The target is a bacterial DUF2442 domain-containing protein.

Target sequence: MGILAIRADERVKDVRFTEETISVDLMDGRTITVPLVWYPRLLNATPEQRSQWKVSGGGYGIHWEEIDEDLSTEGMLRGAPAPRQNLSAAEGLAT

Starting antibody Fv, numbered sequentially along each chain: VH: QVQLVQSGAEVKKPGASVKVSCKASGYTFIFERIHWVRQAPGQGLEWMGYIRTDNGKTKYNEKFKGKATMTSDTSASTAYMELSSLRSDDTAVYYCARTFGHIYYFPYWGQGTTVTVSS VL: DIVMTQSPSTLSASVGDRVTITCKASQSVGLLLAWYQQKPGKAPKLLISDASNLQSGVPSRFSGSGSGTEFTLTISSLQPDDFATYFCQQSYRGPYTFGQGTKLEIK

A model of the two together, with the target as the first chain:
Amino acid sequence: MGILAIRADERVKDVRFTEETISVDLMDGRTITVPLVWYPRLLNATPEQRSQWKVSGGGYGIHWEEIDEDLSTEGMLRGAPAPRQNLSAAEGLAT
Amino acid sequence: QVQLVQSGAEVKKPGASVKVSCKASGYTFIFERIHWVRQAPGQGLEWMGYIRTDNGKTKYNEKFKGKATMTSDTSASTAYMELSSLRSDDTAVYYCARTFGHIYYFPYWGQGTTVTVSS
Amino acid sequence: DIVMTQSPSTLSASVGDRVTITCKASQSVGLLLAWYQQKPGKAPKLLISDASNLQSGVPSRFSGSGSGTEFTLTISSLQPDDFATYFCQQSYRGPYTFGQGTKLEIK
Repeated sequence: MGILAIRADERVKDVRFTEETISVDLMDGRTITVPLVWYPRLLNATPEQRSQWKVSGGGYGIHWEEIDEDLSTEGMLRGAPAPRQNLSAAEGLAT
Repeated sequence: QVQLVQSGAEVKKPGASVKVSCKASGYTFIFERIHWVRQAPGQGLEWMGYIRTDNGKTKYNEKFKGKATMTSDTSASTAYMELSSLRSDDTAVYYCARTFGHIYYFPYWGQGTTVTVSS
Repeated sequence: DIVMTQSPSTLSASVGDRVTITCKASQSVGLLLAWYQQKPGKAPKLLISDASNLQSGVPSRFSGSGSGTEFTLTISSLQPDDFATYFCQQSYRGPYTFGQGTKLEIK
């Protein structure tokens, strides 16, 4: 069973929310879903604010002007620093 | 260790300009927003804006548009803020600060750069 | 702009006291509120993010609470190292404004 996409294309097609998740549909037919708690500004936004996004970064970014938030498809795949993490692991904190 | 090291103190006359630098070390500069915050003598803290290092985009507090210009040099891991047409009320300590990903609180601050504008 | 108003502006207390500092926002900022400590001649130090998340290396006597428009910073048993100025900061919407500060002094 083949999928519809022949080549990877990680540009943003659409963005959807539940109360607990954000999902980004890619142009190649894949969907990235991650916990909304990864992105506190989106977690604390109203449904109206969440819906007011635009594509940025040549298709690889999503911008929410009203809440000053930017995501990239690469960043979502690699994982975002969680609100409970401080900077030790993600920022290369030296001892 | 993660550090933000700023350029040294400056004394300027009214009408001049100044360019403050903020060099990051101990981490990758890319994918970060470098913010600038000022503190006038004996006063609180005032957010001036940020530069997003992955694409060079800036966001300014409207109060500082036309006064401050923020740029960056990713190859040197350095952010800059230029203040133009200096006046005595631009006298302050100017901090750079780094956010943590998508959360706009500041776990890392530069040591501050004192800019003094006097006749 | 979202105005952040702290109270009190100055607080005198003794070692061992429980102290609270209040920060009020002119409109809801959800949980996007941070607390900083600043000592003379030094940059601010982040204590608490997202209203209640204690930063690594910050003593457990510090705690934060609140949501929306009203937030508190509590020090459960004041220590000599805690005499400083404290600022709240909203990170909900630019410009990312700070409270005017609360100076905590030894009694």

All structures, and all verdicts on whether a change helps or hurts binding, are computed rather than measured.

Adding VH F29Y and VL P95S to the starting design should make binding tighter. VH F29 has no steady contact, whereas the tyrosine rests against target L93; VL position 95 makes no lasting contact in either form. The pose shifts: VL Y92 now lies against target N44 and hydrogen-bonds to its backbone, while VL Y96 loses its hydrogen bond to target D68. Either substitution could be responsible, and both are carried forward.

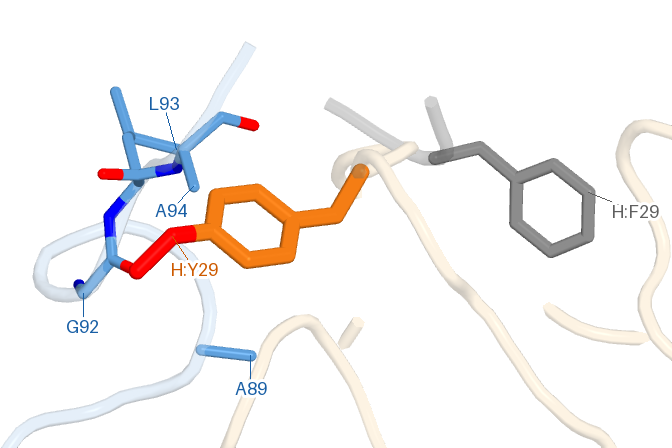
VH F29Y, with the old side chain in gray, the new one in orange, and target A89, G92, L93 and A94 in blue. In every panel, a dashed line is a polar contact in that particular model; the description keeps to bonds found in a majority of the models.

The next trial brings VL L32W and VL Y96Q, and predicted affinity worsens sharply relative to the best design so far. The leucine sits against target P40 and R41, and the tyrosine hydrogen-bonds to that same arginine. The variant cannot be placed reliably, so it is only an inference that a bulky indole and a shorter glutamine disturb the fit around R41. Neither is kept.

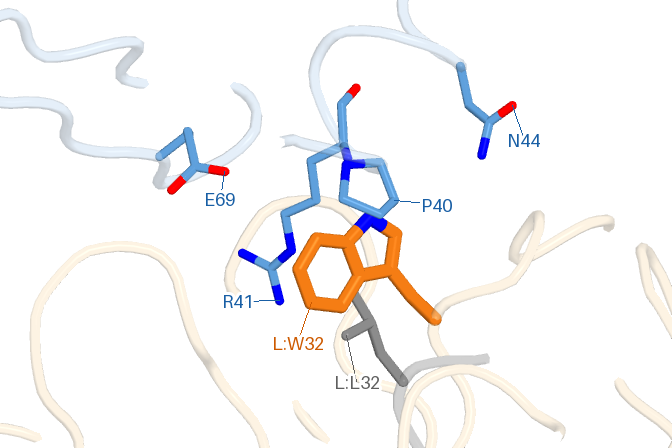
VL L32W with target P40, R41, N44 and E69.

With VH Y29D and VL S56K, modelled binding drops. The aspartate gives up the ring's contact with target L93, a poor partner for a carboxylate, and VL position 56 loses its backbone hydrogen bond to target N86. In the shifted pose, VH R33 gains a salt bridge to target D68 but approaches the like charge of R41, and hydrogen bonds to target E69 and N44 disappear. The pair is discarded.

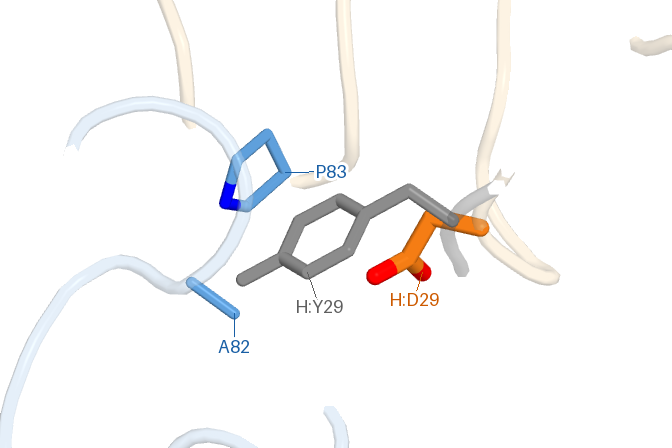
VH Y29D with target A82 and P83, the old binder superposed on the new pose.

Introducing VH Y50M and VH F100L should weaken binding. VH Y50 lies against target D68 and hydrogen-bonds to it, while VH F100 has no stable contact. Methionine has no hydroxyl to offer the carboxylate, which is a plausible cost, but the variant's pose is uncertain and an effect of F100L on CDR-H3 cannot be excluded. Both original residues stay.

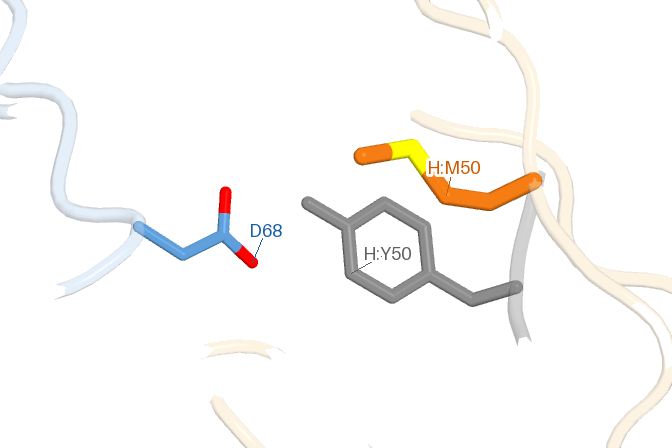
VH Y50M with target D68.

Next come VH Y29F, VH I103L and VL S52T, for which predicted affinity worsens. Of the three residues replaced, only VH Y29 has a steady partner, target L93, and no dependable pose emerges for the variant. Returning to phenylalanine removes only the hydroxyl, hinting that this group matters, although the accompanying substitutions prevent a clean comparison. None is retained.

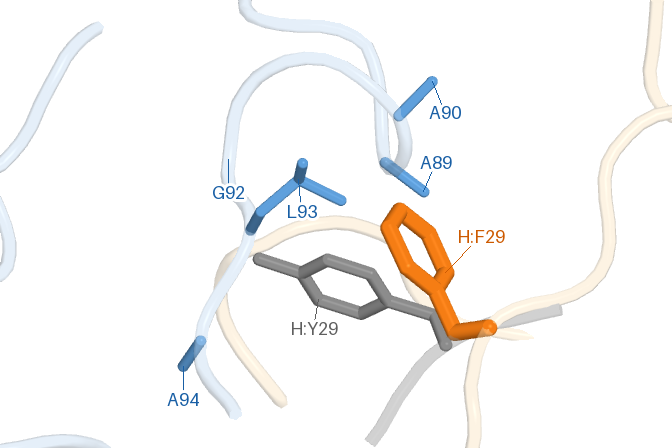
VH Y29F with target A89, A90, G92, L93 and A94, the variant superposed on the earlier pose.

Given VH R33F, VL S91Y and VL Y92W, computed binding rises. VH position 33 trades a salt bridge with target D70 for ring packing against the same residue. VL Y91 keeps the hydrogen bond to target R41, which uses the binder's backbone and so need not depend on serine. VL W92 stays against target N44, giving up the tyrosine's hydrogen bonds to N44 and Q49 but adding one from its own backbone to R41.

As the pose adjusts, VH H102 meets target P81 and VL R93 meets target I67. Broader packing may outweigh the lost polar interactions, though no single substitution can take the credit. All three enter the best design so far.

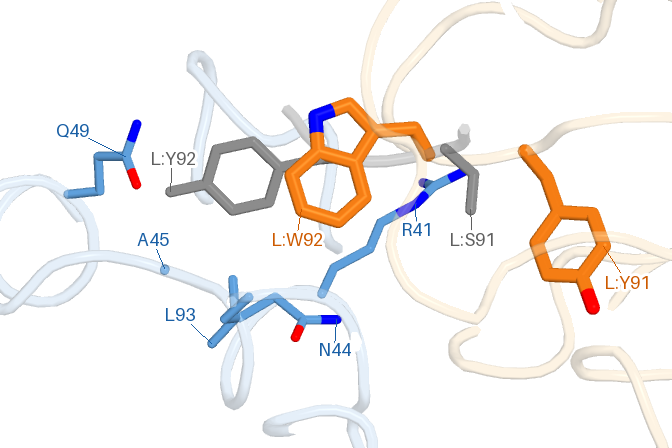
VL Y92W and VL S91Y with target R41, N44, A45, Q49 and L93.

Adding VH F31L and VL Y96H to this design should make binding weaker. VH F31 by now spreads across target G61, L71 and S72, whereas leucine reaches only L71. VL H96 merely grazes target R41, where tyrosine makes a hydrogen bond. Both replacements seem too small for their sites, and a new backbone hydrogen bond from VL R93 to target R41 in the altered pose does not compensate. The pair is dropped.

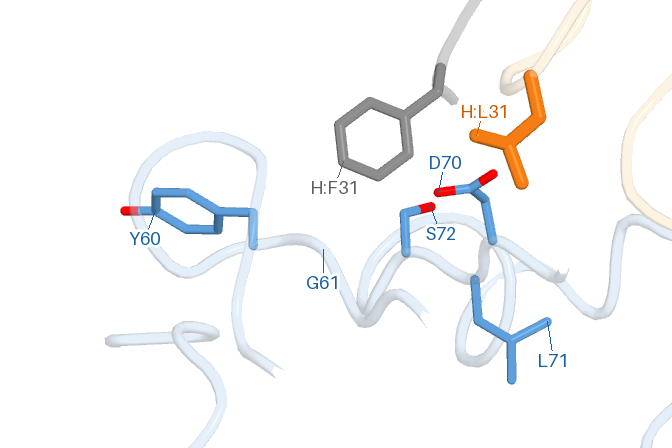
VH F31L with target Y60, G61, D70, L71 and S72.

The following trial combines VH Y27F and VH Y105F, and predicted affinity is much worse. VH Y27 only brushes target E74, and VH Y105 leans on target P83, something phenylalanine could also do in principle. These contacts do not explain so large a penalty for removing hydroxyls, and the variant has no trustworthy pose to inspect. It is set aside.

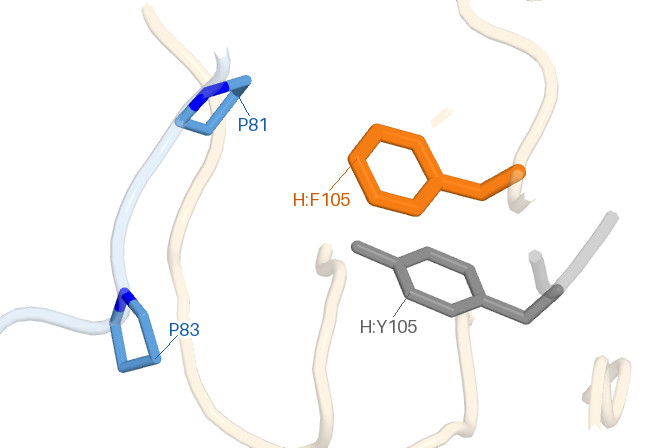
VH Y105F with target P81 and P83.

Modelled binding falls with VH Y29T, VH F33Y and VH Y105H. VH Y29 now lies along target R78, while threonine, in a shifted pose, only skims E74. VH Y33 turns the packing against target D70 into a hydrogen bond, and VH H105 loses touch with target P83. Lost aromatic packing may cost more than the hydrogen bond returns, but the effects cannot be separated. None is carried forward.

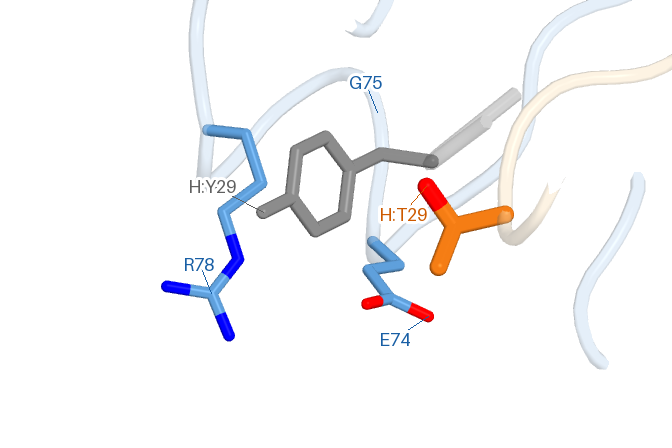
VH Y29T with target E74, G75 and R78.

Introducing VH Y105R and VL W92F should weaken binding greatly. The arginine finds no steady partner in place of target P83. VL F92 has neither the tryptophan's packing against target N44 nor its backbone hydrogen bond to R41, suggesting that the larger ring helps seat the loop. The pose also moves, bringing VH Y29 onto target E74 but taking VH H102 off target P81. The best design so far is unchanged.

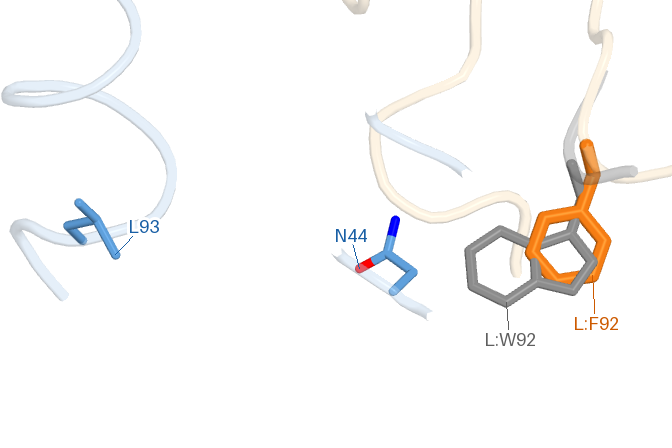
VL W92F with target N44 and L93.

Next are VH Y104T, VL G30S and VL N53Y, and predicted affinity deteriorates severely. VH Y104 nestles against target P40, R41 and E69 and hydrogen-bonds to E69, whereas VL G30 has no steady contact and VL N53 only a glancing one with target P83. Threonine has a hydroxyl but lacks the ring's reach and surface, making it the likeliest cause, though the variant's placement is unresolved. All three are rejected.

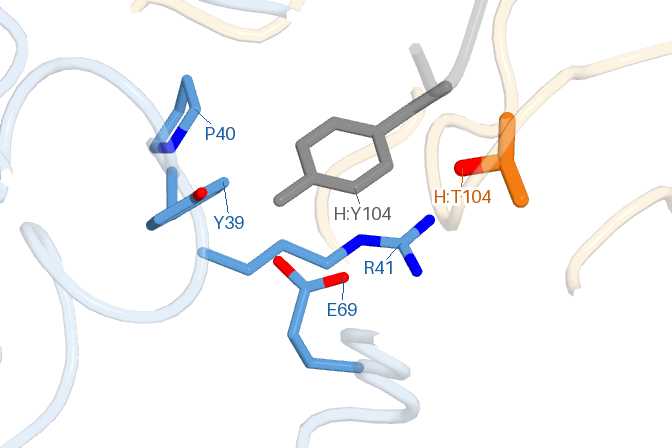
VH Y104T with target Y39, P40, R41 and E69, the variant superposed on the earlier pose.

Given VH R52Y, VL L31I and VL G94L, computed binding drops steeply. VH position 52 loses its salt bridge to target D70 and gains nothing in return. VL I31 makes marginal contact with target N44, and VL L94 presses against target D68, which glycine only brushes. The pose rearranges, gaining some packing but losing that of VH H102 on target P81 and VL R93 on I67. Removing a countercharge and crowding a carboxylate with leucine probably both suit this acidic strand poorly. The variant is discarded.

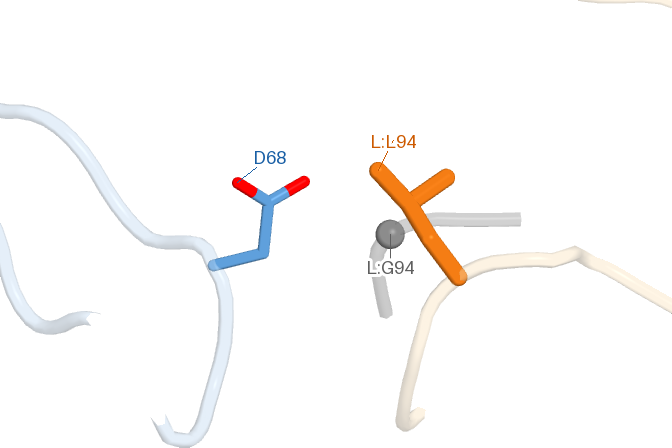
VL G94L with target D68.

Adding VH Y29R, VH Y104D and VL R93F should make binding far weaker. With no reliable new pose, the old contacts suggest electrostatic trouble: arginine replaces a ring next to target R78, and aspartate replaces a hydrogen-bond donor to target E69. VL R93, which lies against target I67, also hydrogen-bonds to Q49, as a phenylalanine side chain cannot. None is kept.

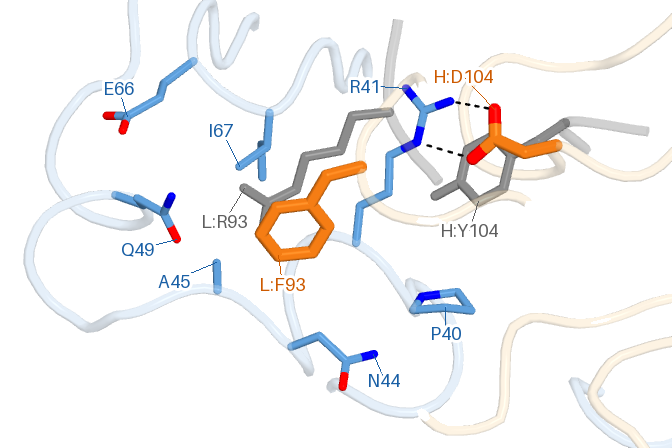
VL R93F and VH Y104D with target P40, R41, N44, Q49, E66 and I67.

The next trial pairs VH K59R with VH Y105S, and predicted affinity improves. The lysine scarcely reaches target D68, but arginine lies against it and forms salt bridges with both E65 and D68, as suits a long side chain ending in a broad guanidinium group. Serine gives up the contact with target P83, so a ring at VH position 105 is dispensable here and its loss alone may not explain the earlier setbacks.

The pose shifts as well, adding packing of VH Y29 against target E74 and G75, and of VH F31 against target G57. The salt bridges are an attractive explanation, but the smaller serine may also let the binder settle. Both substitutions join the best design so far.

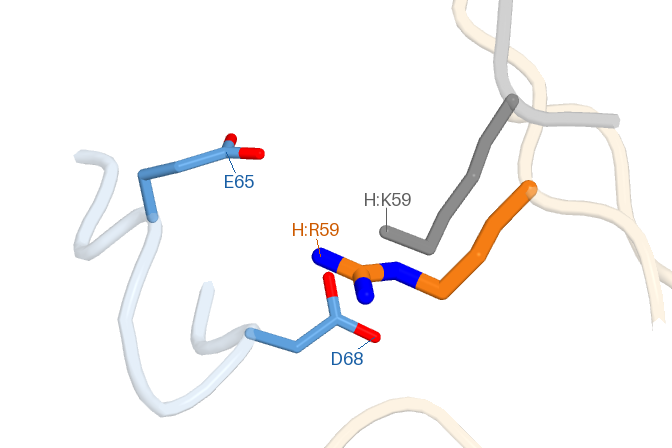
VH K59R with target E65 and D68.

With VL L32Y and VL R93K, modelled binding falls sharply. VL L32 rests on target P40, while VL R93 lies against target I67 and hydrogen-bonds to Q49 and the N44 backbone. The variant has no well-defined pose. Lysine preserves the charge but perhaps not that hydrogen-bond geometry, and tyrosine, like tryptophan earlier, may be too bulky at VL position 32. Neither is adopted.

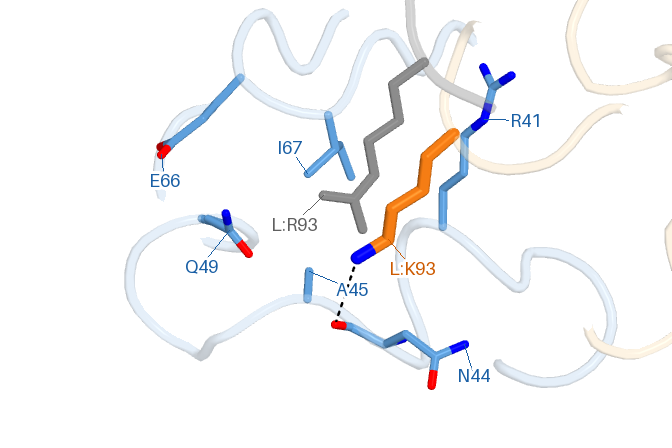
VL R93K with target R41, N44, A45, Q49, E66 and I67.

Introducing VH Y27R and VL W92E should leave binding much weaker. VH Y27 has only a light contact with target E74, whereas VL W92 covers target N44 and bonds through its backbone to R41. Glutamate would remove that broad surface, and arginine might be repelled by nearby target R78, but the new pose is too uncertain to confirm either idea. Both are dropped.

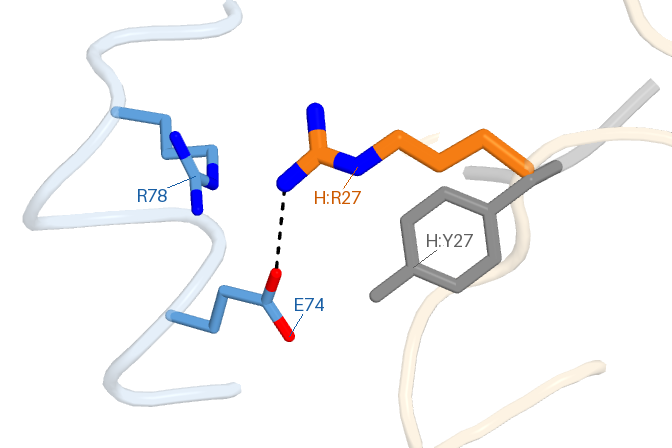
VH Y27R with target E74 and R78.

For VH K57Y together with VH H102P, predicted affinity worsens greatly. The lysine runs alongside target H63 and forms a salt bridge with D68. The histidine fits among target Y39, L71 and P81 and hydrogen-bonds to the backbone of A80 and P81. The variant cannot be positioned with confidence; presumably tyrosine forfeits the charge pairing, while proline removes the imidazole's hydrogen bonds and may distort CDR-H3. Neither is kept.

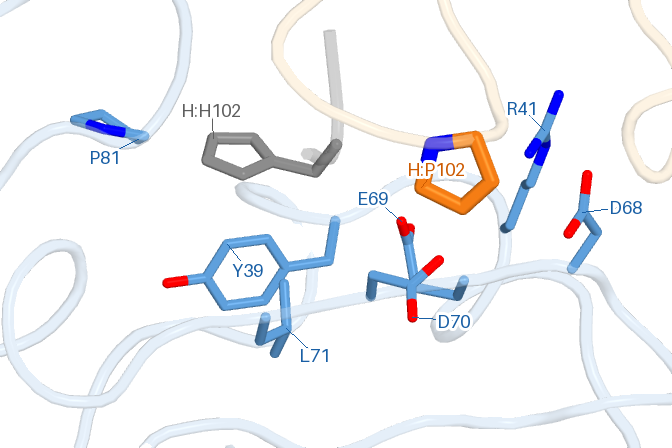
VH H102P with target Y39, R41, D68, E69, D70, L71 and P81, the variant superposed on the earlier pose.

The best design overall carries VH F29Y, R33F, K59R and Y105S with VL S91Y, Y92W and P95S. It is predicted to bind far better than the starting design, with moderate confidence in the modelled interface.

Final sequence: VH: QVQLVQSGAEVKKPGASVKVSCKASGYTYIFEFIHWVRQAPGQGLEWMGYIRTDNGKTRYNEKFKGKATMTSDTSASTAYMELSSLRSDDTAVYYCARTFGHIYSFPYWGQGTTVTVSS VL: DIVMTQSPSTLSASVGDRVTITCKASQSVGLLLAWYQQKPGKAPKLLISDASNLQSGVPSRFSGSGSGTEFTLTISSLQPDDFATYFCQQYWRGSYTFGQGTKLEIK

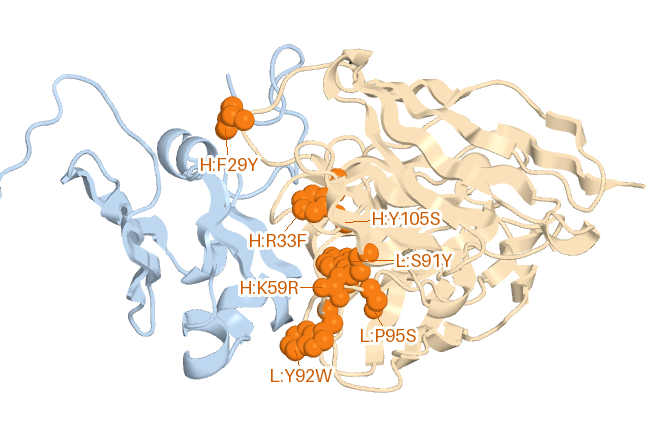
The final complex, with the target in pale blue, the binder in pale orange and side chains that differ from the start as orange spheres.

The predictions favor positive charge and hydrogen-bond donors facing the target's acidic E65, D68 and D70, supplied by VH R52, K57, R59 and Y50. Not every neighbor needs a charge, since VH F33 is accommodated against target D70. They also favor rings across the heavy-chain loops: VH Y29 on the target helix at E74, G75 and R78, VH F31 over target G57, G61, L71 and S72, VH H102 between target Y39 and P81, and VH Y104 against target P40, R41 and E69.

Around target P40, R41 and N44, the preferred light chain has a modest aliphatic side chain at VL L32, a large ring at W92, arginine at 93, and hydrogen bonds from Y96 and the backbone of positions 91 and 92. The predictions argue against shrinking the engaged rings, enlarging VL L32, removing the acidic patch's countercharges or bringing like charges together. Variants replacing VH Y27 also fare poorly despite its slight contact, whereas VH position 105 can be small. Because every trial changes several residues, these preferences remain inferences from combinations.